# Side-chain replacements in a nanobody against a Bacillota cupin

The site on this cupin type-2 domain-containing protein from Bacillota poses a problem of mixed chemistry. Its strands expose leucines beside polar and acidic side chains, and its loops carry both positive and negative charge. A binder must cover the nonpolar surface while giving the polar groups partners in place of water. All structures here are computed, and every statement about binding rests on a prediction of the interface rather than a measurement.

Target sequence: MAFIEPNPIQATNKADGNGTITIVKLLTPAELDGKCDMYAKVIIPPLCSIGVHEHHGNTETYHILSGTALYNDNGQEVTIGAGTTTFCPDGEKHGIANPSKTEDLVFMALIIKK

Starting nanobody: DVQLVESGGGLVQAGGSLRLSCAASGFIPGISSEYWGRQAPGKGREWVSGISDDSDIIAYASSVKGRFTISRDNAKNTLYLQMNNLKPEDTALYYCAKFVEGPYPKTYWGQGTQVTVSS

A model of the two together, with the target as the first chain:
């Protein structure tokens, strides 16, 4: 099958974060083939967030498409913009917040299984 | 130049209340939002609550929703956090931050004020 229908879902207070975000899953478990846990586009509205969380048995990459992110890297906060790629190794912690009141934060998320 | 100064921290018994303040100075007028974060002993920073400069958008982490209230006094250029029904797990260094919008968006942080909740 060449084309896969996106599956948007809503997540409220993801990882003890704020508000409701949209996770647009781009691959089903069938296409992920036991290799990845998720490949998605994530949309974080103004002042919403994903809380700091730890990865167990997998890694996570964010690639920022638009907006500004306040990224938490193992308890250190840094502001990043479009074009930045982050990587959270297995056993480490990260989180991401949209500090803007005017723009959505949009990024790609990839979770690779170990 | 720009400055964020927190105050109002202290020692309080579980179930008690505190009100934190964050006074901002030196900022050029413009579109912004502000937030409170905290850092528990031996832990990393976590986001607690945020508010837009016009107070139209207000946000809370689920762990504090219903107990904490964020607000602003625009005349005093001061951000507040009313913390009620405090628990030992709320013990942390509380800091404010201001995100300034524009062609070079930037976040500024205060130094923080210590809150200790005894059981």
């Amino acid at each position: 099958m060449a084309f896969i229908e996106p599956n948007p879902i809503q997540a409220t207070n993801k990882a003890d974060g704020n508000g409701t975000i949209t996770i647009v899953k781009l691959l089903t478990p069938a296409e992920l083939d036991g290799k990845c846990d998720m490949y998605a586009k994530v949309i974080i509205p103004p002042l919403c967030s994903i809380g700091v969380h730890e990865h167990h048995g997998n890694t996570e990459t964010y690639h920022i498409l638009s907006g500004t992110a306040l990224y938490n890297d193992n308890g250190q906060e840094v502001t990043i913009g479009a074009g930045t790629t982050t990587f959270c190794p297995d056993g480490e912690k990260h989180g991401i917040a949209n500090p803007s009141k005017t723009e959505d934060l949009v990024f790609m998320a990839l979770i690779i299984k170990k | 130049d720009v400055q964020l100064v927190e105050s109002g921290g202290g020692l309080v018994q579980a179930g008690g209340s505190l009100r934190l303040s964050c006074a901002a100075s030196g900022f050029i007028p413009g579109i912004s939002s502000e937030y409170w974060g905290r850092q528990a002993p031996g832990k990393g920073r976590e986001w607690v609550s945020g508010i837009s400069d016009d107070s139209d958008i207000i946000a809370y982490a689920s762990s504090v929703k219903g107990r904490f209230t964020i607000s602003r006094d625009n005349a005093k250029n001061t951000l507040y956090l009313q913390m009620n029904n405090l628990k030992p797990e709320d013990t942390a260094l509380y800091y404010c931050a201001k995100f300034v919008e524009g062609p070079y968006p930037k976040t500024y942080w205060g130094q923080g004020t210590q809150v200790t909740v005894s059981s």

Numbering is sequential along each chain, not by an antibody scheme. Each variant is made from and compared with the baseline, the best design so far. Residues belong to the nanobody unless assigned to the target.

## Variant 1: Asp53→Glu + Asp54→Trp + Phe99→Arg

Both CDR2 aspartates form salt bridges with target Lys101, while Phe99 in CDR3 rests against target Thr68, Pro99 and Ser100. The variant is predicted to be very harmful, and no reliable pose emerges. Removing an acid near the lysine and exchanging an aromatic ring for a cation are both plausible causes.

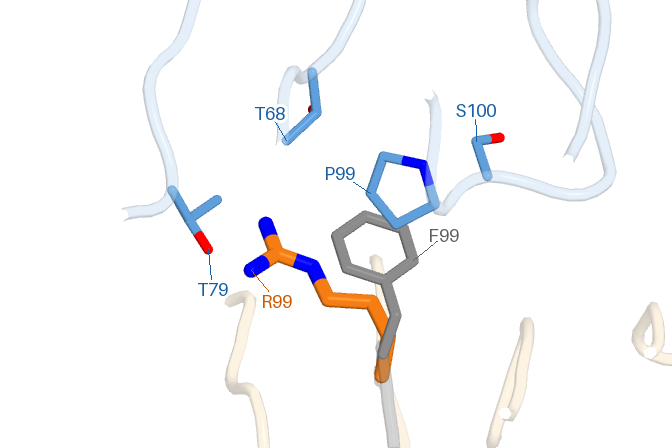
Phe99→Arg overlaid on the earlier pose near target Thr68, Pro99 and Ser100, with the old side chain gray, the new one orange and target residues blue. In every panel, a dashed line is a polar contact in that particular model; the text goes by what most predictions agree on, which may be fewer bonds.

## Variant 2: Pro29→Asp + Tyr35→Trp + Gly50→Phe

In CDR1, Pro29 has no persistent target contact and Tyr35 lies against target Leu70. Gly50 in CDR2 only grazes target Leu47. Together the replacements are predicted to be helpful, and they enter the baseline.

Phe50 now covers target Leu47, and Trp35 reaches target Pro99 as well as Leu70. Framework Trp47 shifts from target Asn18 to Leu70 and Asn72, Ile31 gains target Thr102, and Ala59 loses target Leu47. Greater burial of nonpolar surface is the likely benefit, though no single replacement can be credited.

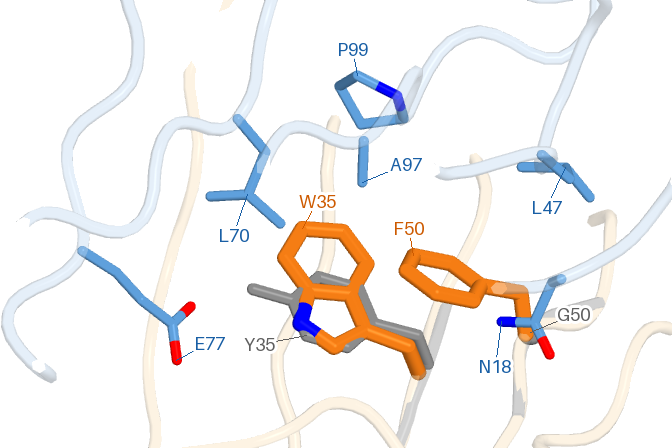
Tyr35→Trp + Gly50→Phe with target Leu47, Leu70, Glu77 and Pro99.

## Variant 3: Ile57→Leu + Tyr104→Val

Ile57 in CDR2 touches target Leu47, whereas Tyr104 in CDR3 has no regular partner on the target. The pair is predicted to be harmless but brings no clear gain, so it is not kept. Leu57 meets the same target leucine and Val104 stays unengaged, as might be expected from an exchange of isomers and a change outside the interface.

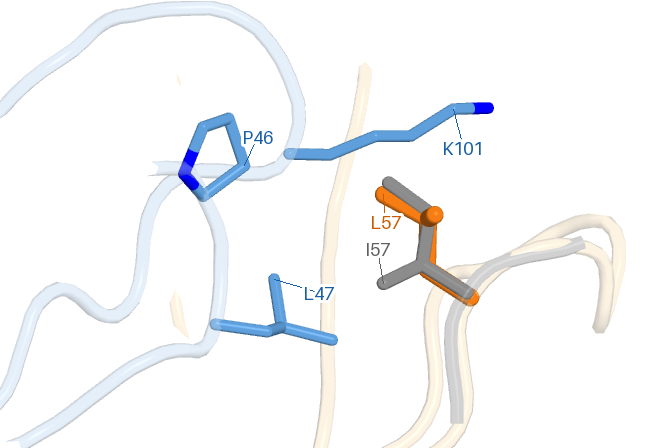
Ile57→Leu beside target Pro46, Leu47 and Lys101.

## Variant 4: Trp35→Tyr + Phe50→Gly + Asp56→Glu

Two replacements restore starting residues, removing Trp35 from target Leu70 and Pro99, and Phe50 from target Leu47. Asp56 in CDR2 makes no lasting contact. This combination is predicted to be harmful and is dropped. Tyr35 retains only target Leu70, Gly50 hardly reaches target Leu47, and Glu56 remains free. Ala59 regains target Leu47, but a methyl group is probably poor compensation for the lost aromatic surface.

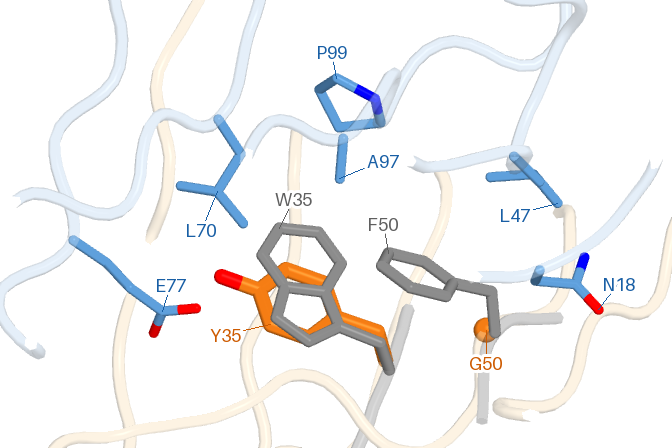
Trp35→Tyr + Phe50→Gly with target Leu47, Leu70, Glu77 and Pro99.

## Variant 5: Ile51→Thr + Thr107→Asp

Ile51 in CDR2 brushes target Leu47, and Thr107 in CDR3 hydrogen-bonds to target Thr79. Replacing them is predicted to be very harmful. Both interactions persist, so the contacts do not explain the result. Threonine might support the nanobody's fold less well, or the new carboxylate might be costly to desolvate.

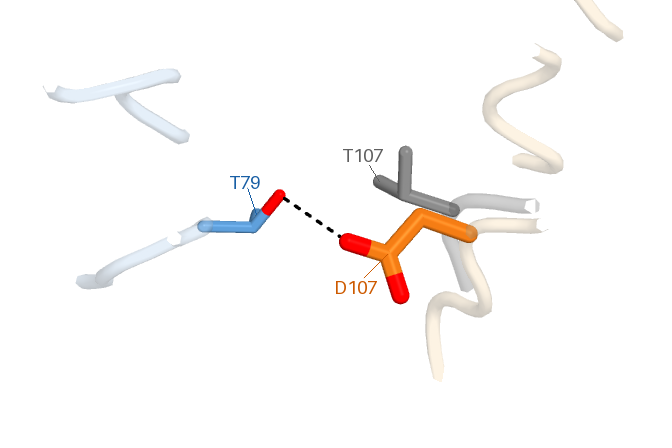
Thr107→Asp next to target Thr79.

## Variant 6: Ile57→Leu + Phe99→Tyr + Glu101→Ser

Ile57 contacts target Leu47, and Phe99 contacts target Thr68, Pro99 and Ser100. Glu101 in CDR3 hydrogen-bonds to target Ser100, Thr102 and the backbone of target Lys101. The set is predicted to be strongly harmful, leaving the nanobody's placement uncertain. Leu57 is tolerated in variant 3, so suspicion falls on CDR3: serine may be too short to span the target loop, and the tyrosine hydroxyl may not fit.

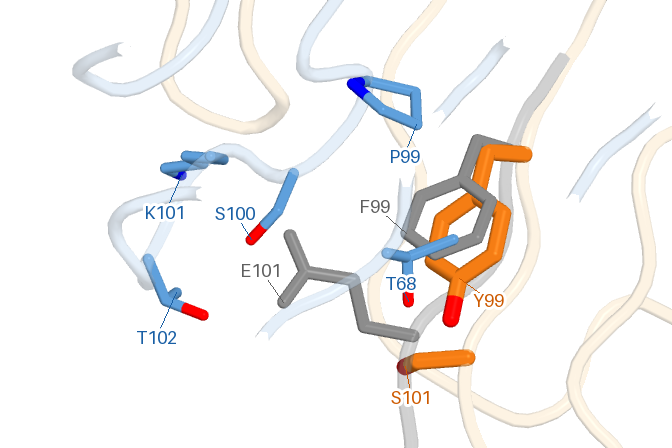
Phe99→Tyr + Glu101→Ser overlaid on the earlier pose, with target Thr68 and Pro99 through Thr102.

## Variant 7: Ser52→His + Ala59→His + Thr107→Tyr

In CDR2, Ser52 sits against target Lys101 and Ala59 against target Asn18, while Thr107 bonds to target Thr79. Enlarging all three is predicted to be very harmful. No dependable complex is obtained, perhaps because rings crowd places where small side chains allow a close approach.

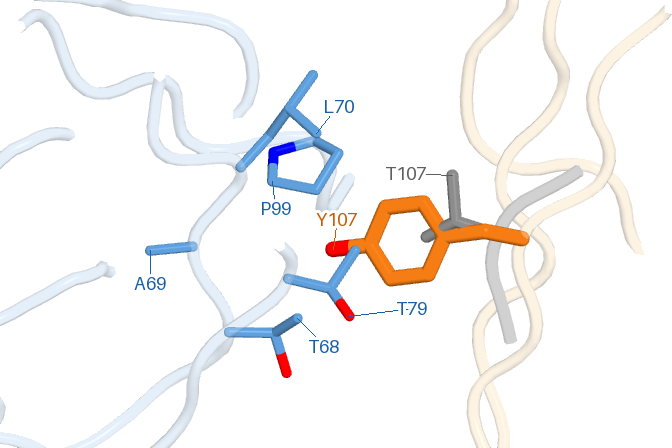
Thr107→Tyr among target Thr68, Leu70, Thr79 and Pro99.

## Variant 8: Ile51→Met + Ser52→Gln + Glu101→Thr

Ile51 lies at the margin of target Leu47, Ser52 touches target Lys101, and Glu101 bonds along the target loop from Ser100 to Thr102. The variant is predicted to be severely harmful and has no well-defined pose. As in variant 6, shortening Glu101 may break its hydrogen bonds, although the CDR2 replacements could matter as much.

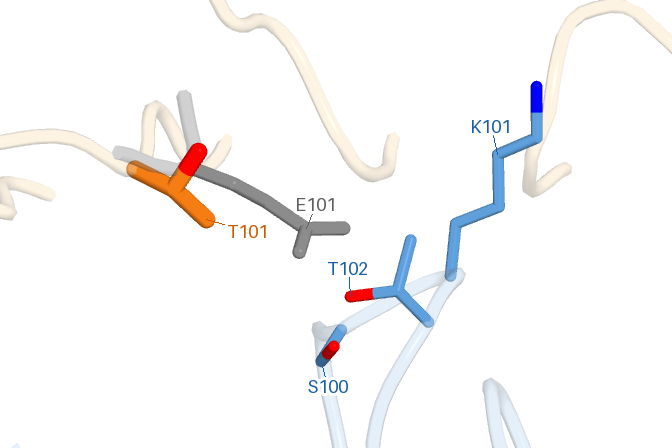
Glu101→Thr superposed on the earlier pose beside target Ser100, Lys101 and Thr102.

## Variant 9: Ile31→Trp + Ile51→Leu

Ile31 in CDR1 leans on target Lys101 and Thr102, and Ile51 skims target Leu47. This pair is predicted to be very harmful, with no trustworthy placement. An indole may be too large beside the target loop, but even the conservative change at position 51 cannot be excluded as a cause.

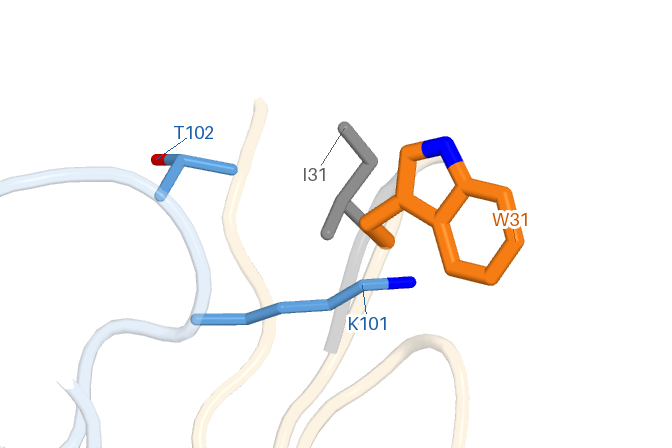
Ile31→Trp overlaid on the earlier pose near target Lys101 and Thr102.

## Variant 10: Ser33→Gly + Phe50→Ile + Thr107→Tyr

Ser33 in CDR1 hydrogen-bonds to the backbone of target Pro99, Phe50 covers target Leu47, and Thr107 bonds to target Thr79. Changing them together is predicted to be highly harmful, and the new contacts cannot be assigned. Loss of the serine hydroxyl, reduced cover of the leucine and bulk at position 107 could each contribute.

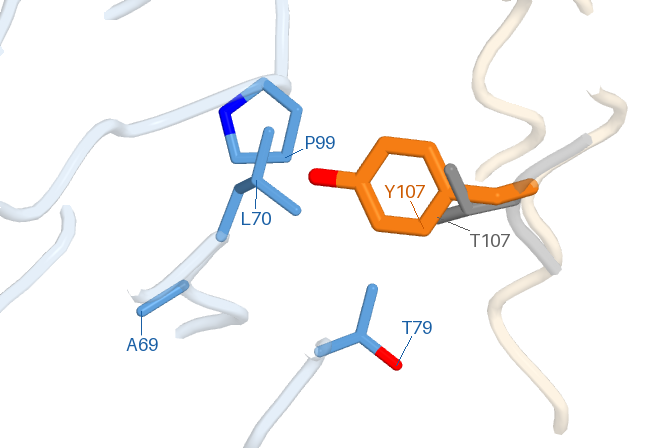
Thr107→Tyr with target Ala69, Leu70, Thr79 and Pro99.

## Variant 11: Ile51→Asp + Ser52→Arg + Asp54→Gly

Ser52 touches target Lys101 and Asp54 pairs with its charge, while Ile51 scarcely meets target Leu47. The altered CDR2 is predicted to be very harmful, and the pose is unresolved. Adding arginine while removing Asp54 probably makes the lysine's surroundings less welcoming, and aspartate in place of a hydrophobic residue may disturb the fold.

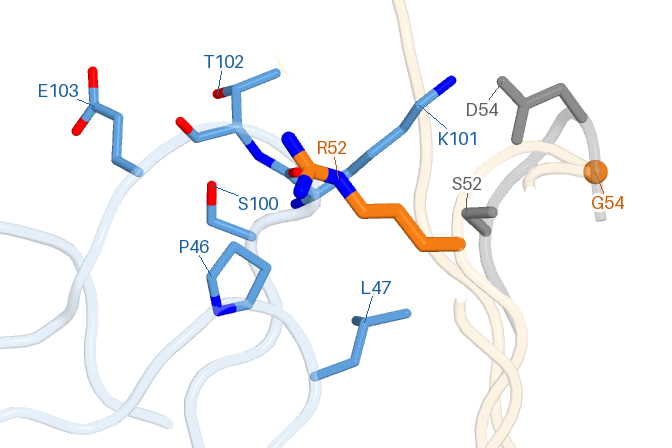
Ser52→Arg + Asp54→Gly superposed on the earlier pose near target Leu47, Lys101 and Glu103.

## Variant 12: Phe99→Asn + Thr107→Tyr

Phe99 lies across target Thr68, Pro99 and Ser100, and Thr107 bonds to target Thr79. These replacements are predicted to be strongly harmful, giving no credible pose. Asparagine probably cannot reproduce the ring's broad contact. Tyr107 also recurs from variants 7 and 10, which makes it suspect without isolating its effect.

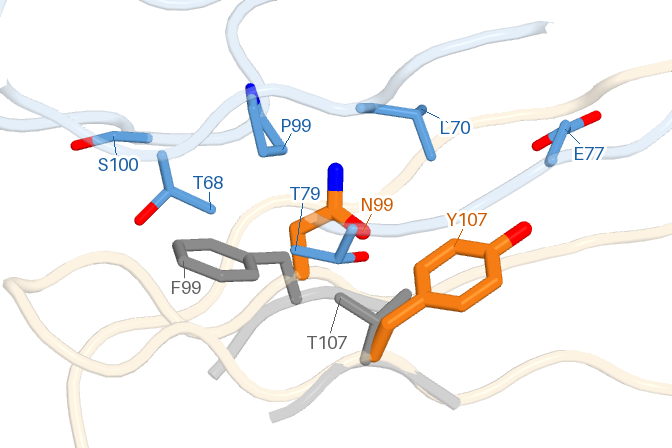
Phe99→Asn + Thr107→Tyr overlaid on the earlier pose, with target Thr68, Thr79, Pro99 and Ser100.

## Variant 13: Trp35→Tyr + Ile57→Leu + Tyr104→Val

The baseline is still variant 2, in which Trp35 contacts target Leu70 and Pro99, Ile57 contacts target Leu47, and Tyr104 is unengaged. The combination is predicted to be helpful and becomes the baseline.

Tyr35 keeps target Leu70 and hydrogen-bonds to target Glu77, while Leu57 touches both target Leu47 and Lys101. Elsewhere, Phe50 gains target Ala97, Ala59 regains target Leu47, and Pro105 meets target Thr68. Only position 35 distinguishes this design from variant 3, so tyrosine is favored over tryptophan in this background, probably because its hydroxyl suits the nearby carboxylate. That points to Phe50 as the likelier source of the gain in variant 2.

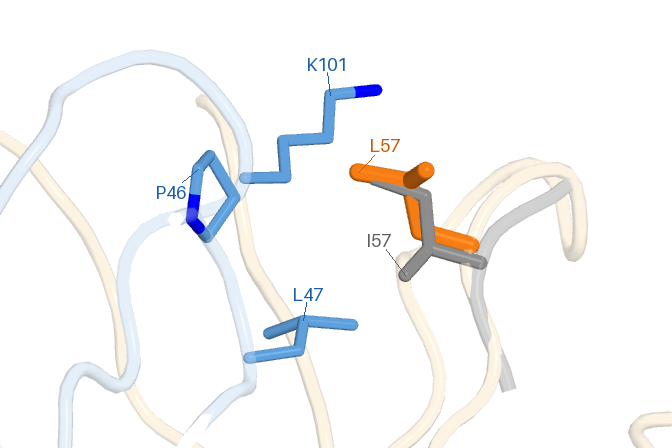
Ile57→Leu with target Pro46, Leu47 and Lys101.

## Variant 14: Ser32→Tyr + Tyr35→Asn + Pro105→Thr

Ser32 in CDR1 just reaches target Lys101, Tyr35 engages target Leu70 and Glu77, and Pro105 in CDR3 rests on target Thr68. The variant is predicted to be very harmful and cannot be placed with confidence. Asparagine likely lacks the reach and surface of either aromatic residue tried at position 35, and losing proline may loosen CDR3.

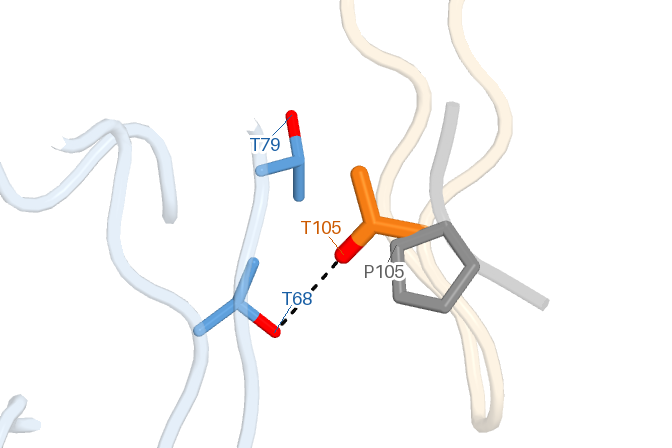
Pro105→Thr beside target Thr68 and Thr79.

## Variant 15: Glu34→Asp + Asp56→Glu

Neither Glu34 in CDR1 nor Asp56 in CDR2 keeps contact with the target, and each replacement alters length by one methylene while preserving charge. The pair is predicted to be helpful and joins the baseline. The new residues are equally unengaged, so direct contacts offer no explanation. An effect on loop shape is possible.

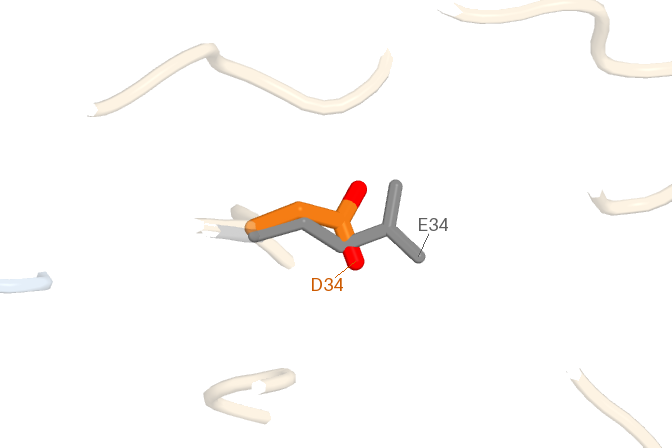
Glu34→Asp, with no target residue near enough to be drawn.

## Variant 16: Phe50→Ser + Asp53→Lys + Ala59→Asn

In this baseline, Phe50 spans target Asn18, Leu47, Leu70 and Ala97. Asp53 forms a salt bridge with target Lys101, and Ala59 touches target Asn18. Their joint replacement is predicted to be severely harmful, and no convincing pose remains. Serine would leave the nonpolar patch uncovered, and Lys53 would face a like charge.

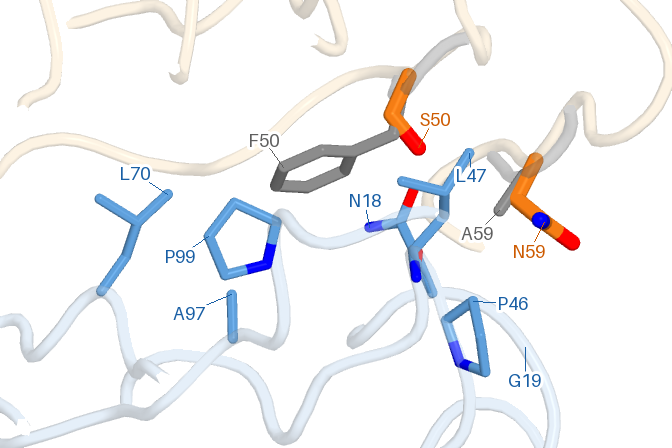
Phe50→Ser + Ala59→Asn overlaid on the earlier pose near target Asn18, Leu47, Leu70 and Ala97.

## Variant 17: Ser33→Val + Ala59→Trp + Phe99→Val

Ser33 bonds to the backbone of target Pro99, Ala59 adjoins target Asn18, and Phe99 covers target Thr68, Pro99 and Ser100. This set is predicted to be very harmful.

Val33 touches target Leu47 and Pro99 but loses the hydrogen bond, and Val99 retains only target Pro99. Trp59 meets target Gly17 and Asn18, while neighboring Tyr60 loses its backbone bond to that asparagine and Trp47 parts from target Glu77. Pro105 gains target Thr79, and Glu46 is no longer near the like charge of target Asp16. These gains apparently cannot repay the lost hydrogen bonds and reduced cover by residue 99.

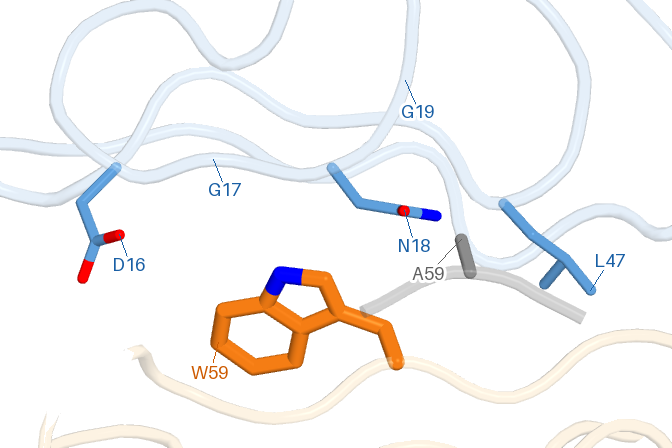
Ala59→Trp beside target Asp16 through Gly19 and target Leu47.

## Variant 18: Phe50→Asn + Ile51→Met + Leu57→Gln

Phe50 covers target Asn18, Leu47, Leu70 and Ala97, Leu57 contacts target Leu47 and Lys101, and Ile51 grazes target Leu47. The variant is predicted to be highly harmful, with no reliable pose. The likeliest reason is that polar amides make poor partners for the target's exposed leucines.

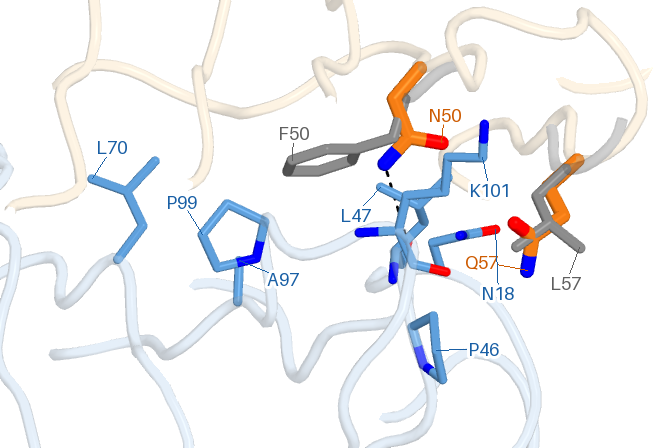
Phe50→Asn + Leu57→Gln superposed on the earlier pose, with target Leu47, Leu70, Ala97 and Lys101.

## The resulting design

Variant 15 is the best design overall, with a confidently modelled interface and predicted binding far better than at the start. It carries Pro29→Asp + Glu34→Asp + Gly50→Phe + Asp56→Glu + Ile57→Leu + Tyr104→Val.

Final sequence: DVQLVESGGGLVQAGGSLRLSCAASGFIDGISSDYWGRQAPGKGREWVSFISDDSELIAYASSVKGRFTISRDNAKNTLYLQMNNLKPEDTALYYCAKFVEGPVPKTYWGQGTQVTVSS

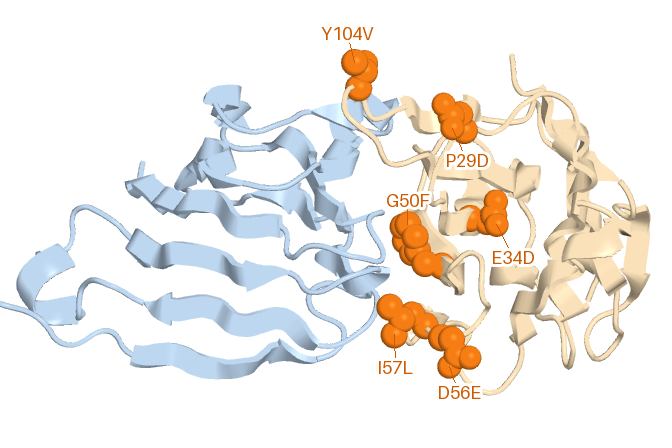
The final complex, with the target pale blue, the nanobody pale orange and side chains that differ from the start as orange spheres.

## What this target asks of a binder

The predictions favor aromatic and aliphatic cover of target Leu47, Leu70 and Ala97, supplied by Phe50, Trp47 and leucine or isoleucine at position 57. At position 35 they favor tyrosine, which combines a ring for target Leu70 with a hydroxyl for target Glu77.

Along the target loop from Pro99 to Thr102, the favored design keeps acids at nanobody positions 53 and 54, hydrogen bonds from Ser33 and Glu101, nonpolar contact from Ile31 and Phe99, and a small residue at 52. The framework also contributes, although no variant tests it: Arg45, Tyr95 and Trp109 engage target Glu77, while Tyr60, Ser62 and Ser63 bond to the target loop bearing Asn13, Asp16 and Asn18.

The predictions disfavor small or polar residues at position 50, positive charge near target Lys101, shorter side chains at nanobody positions 99 and 101, and added bulk at 31, 52, 59 and 107. They also favor retaining Ile51 despite its marginal contact. Because these cautions come from combined replacements, they describe patterns rather than the cost of any one change.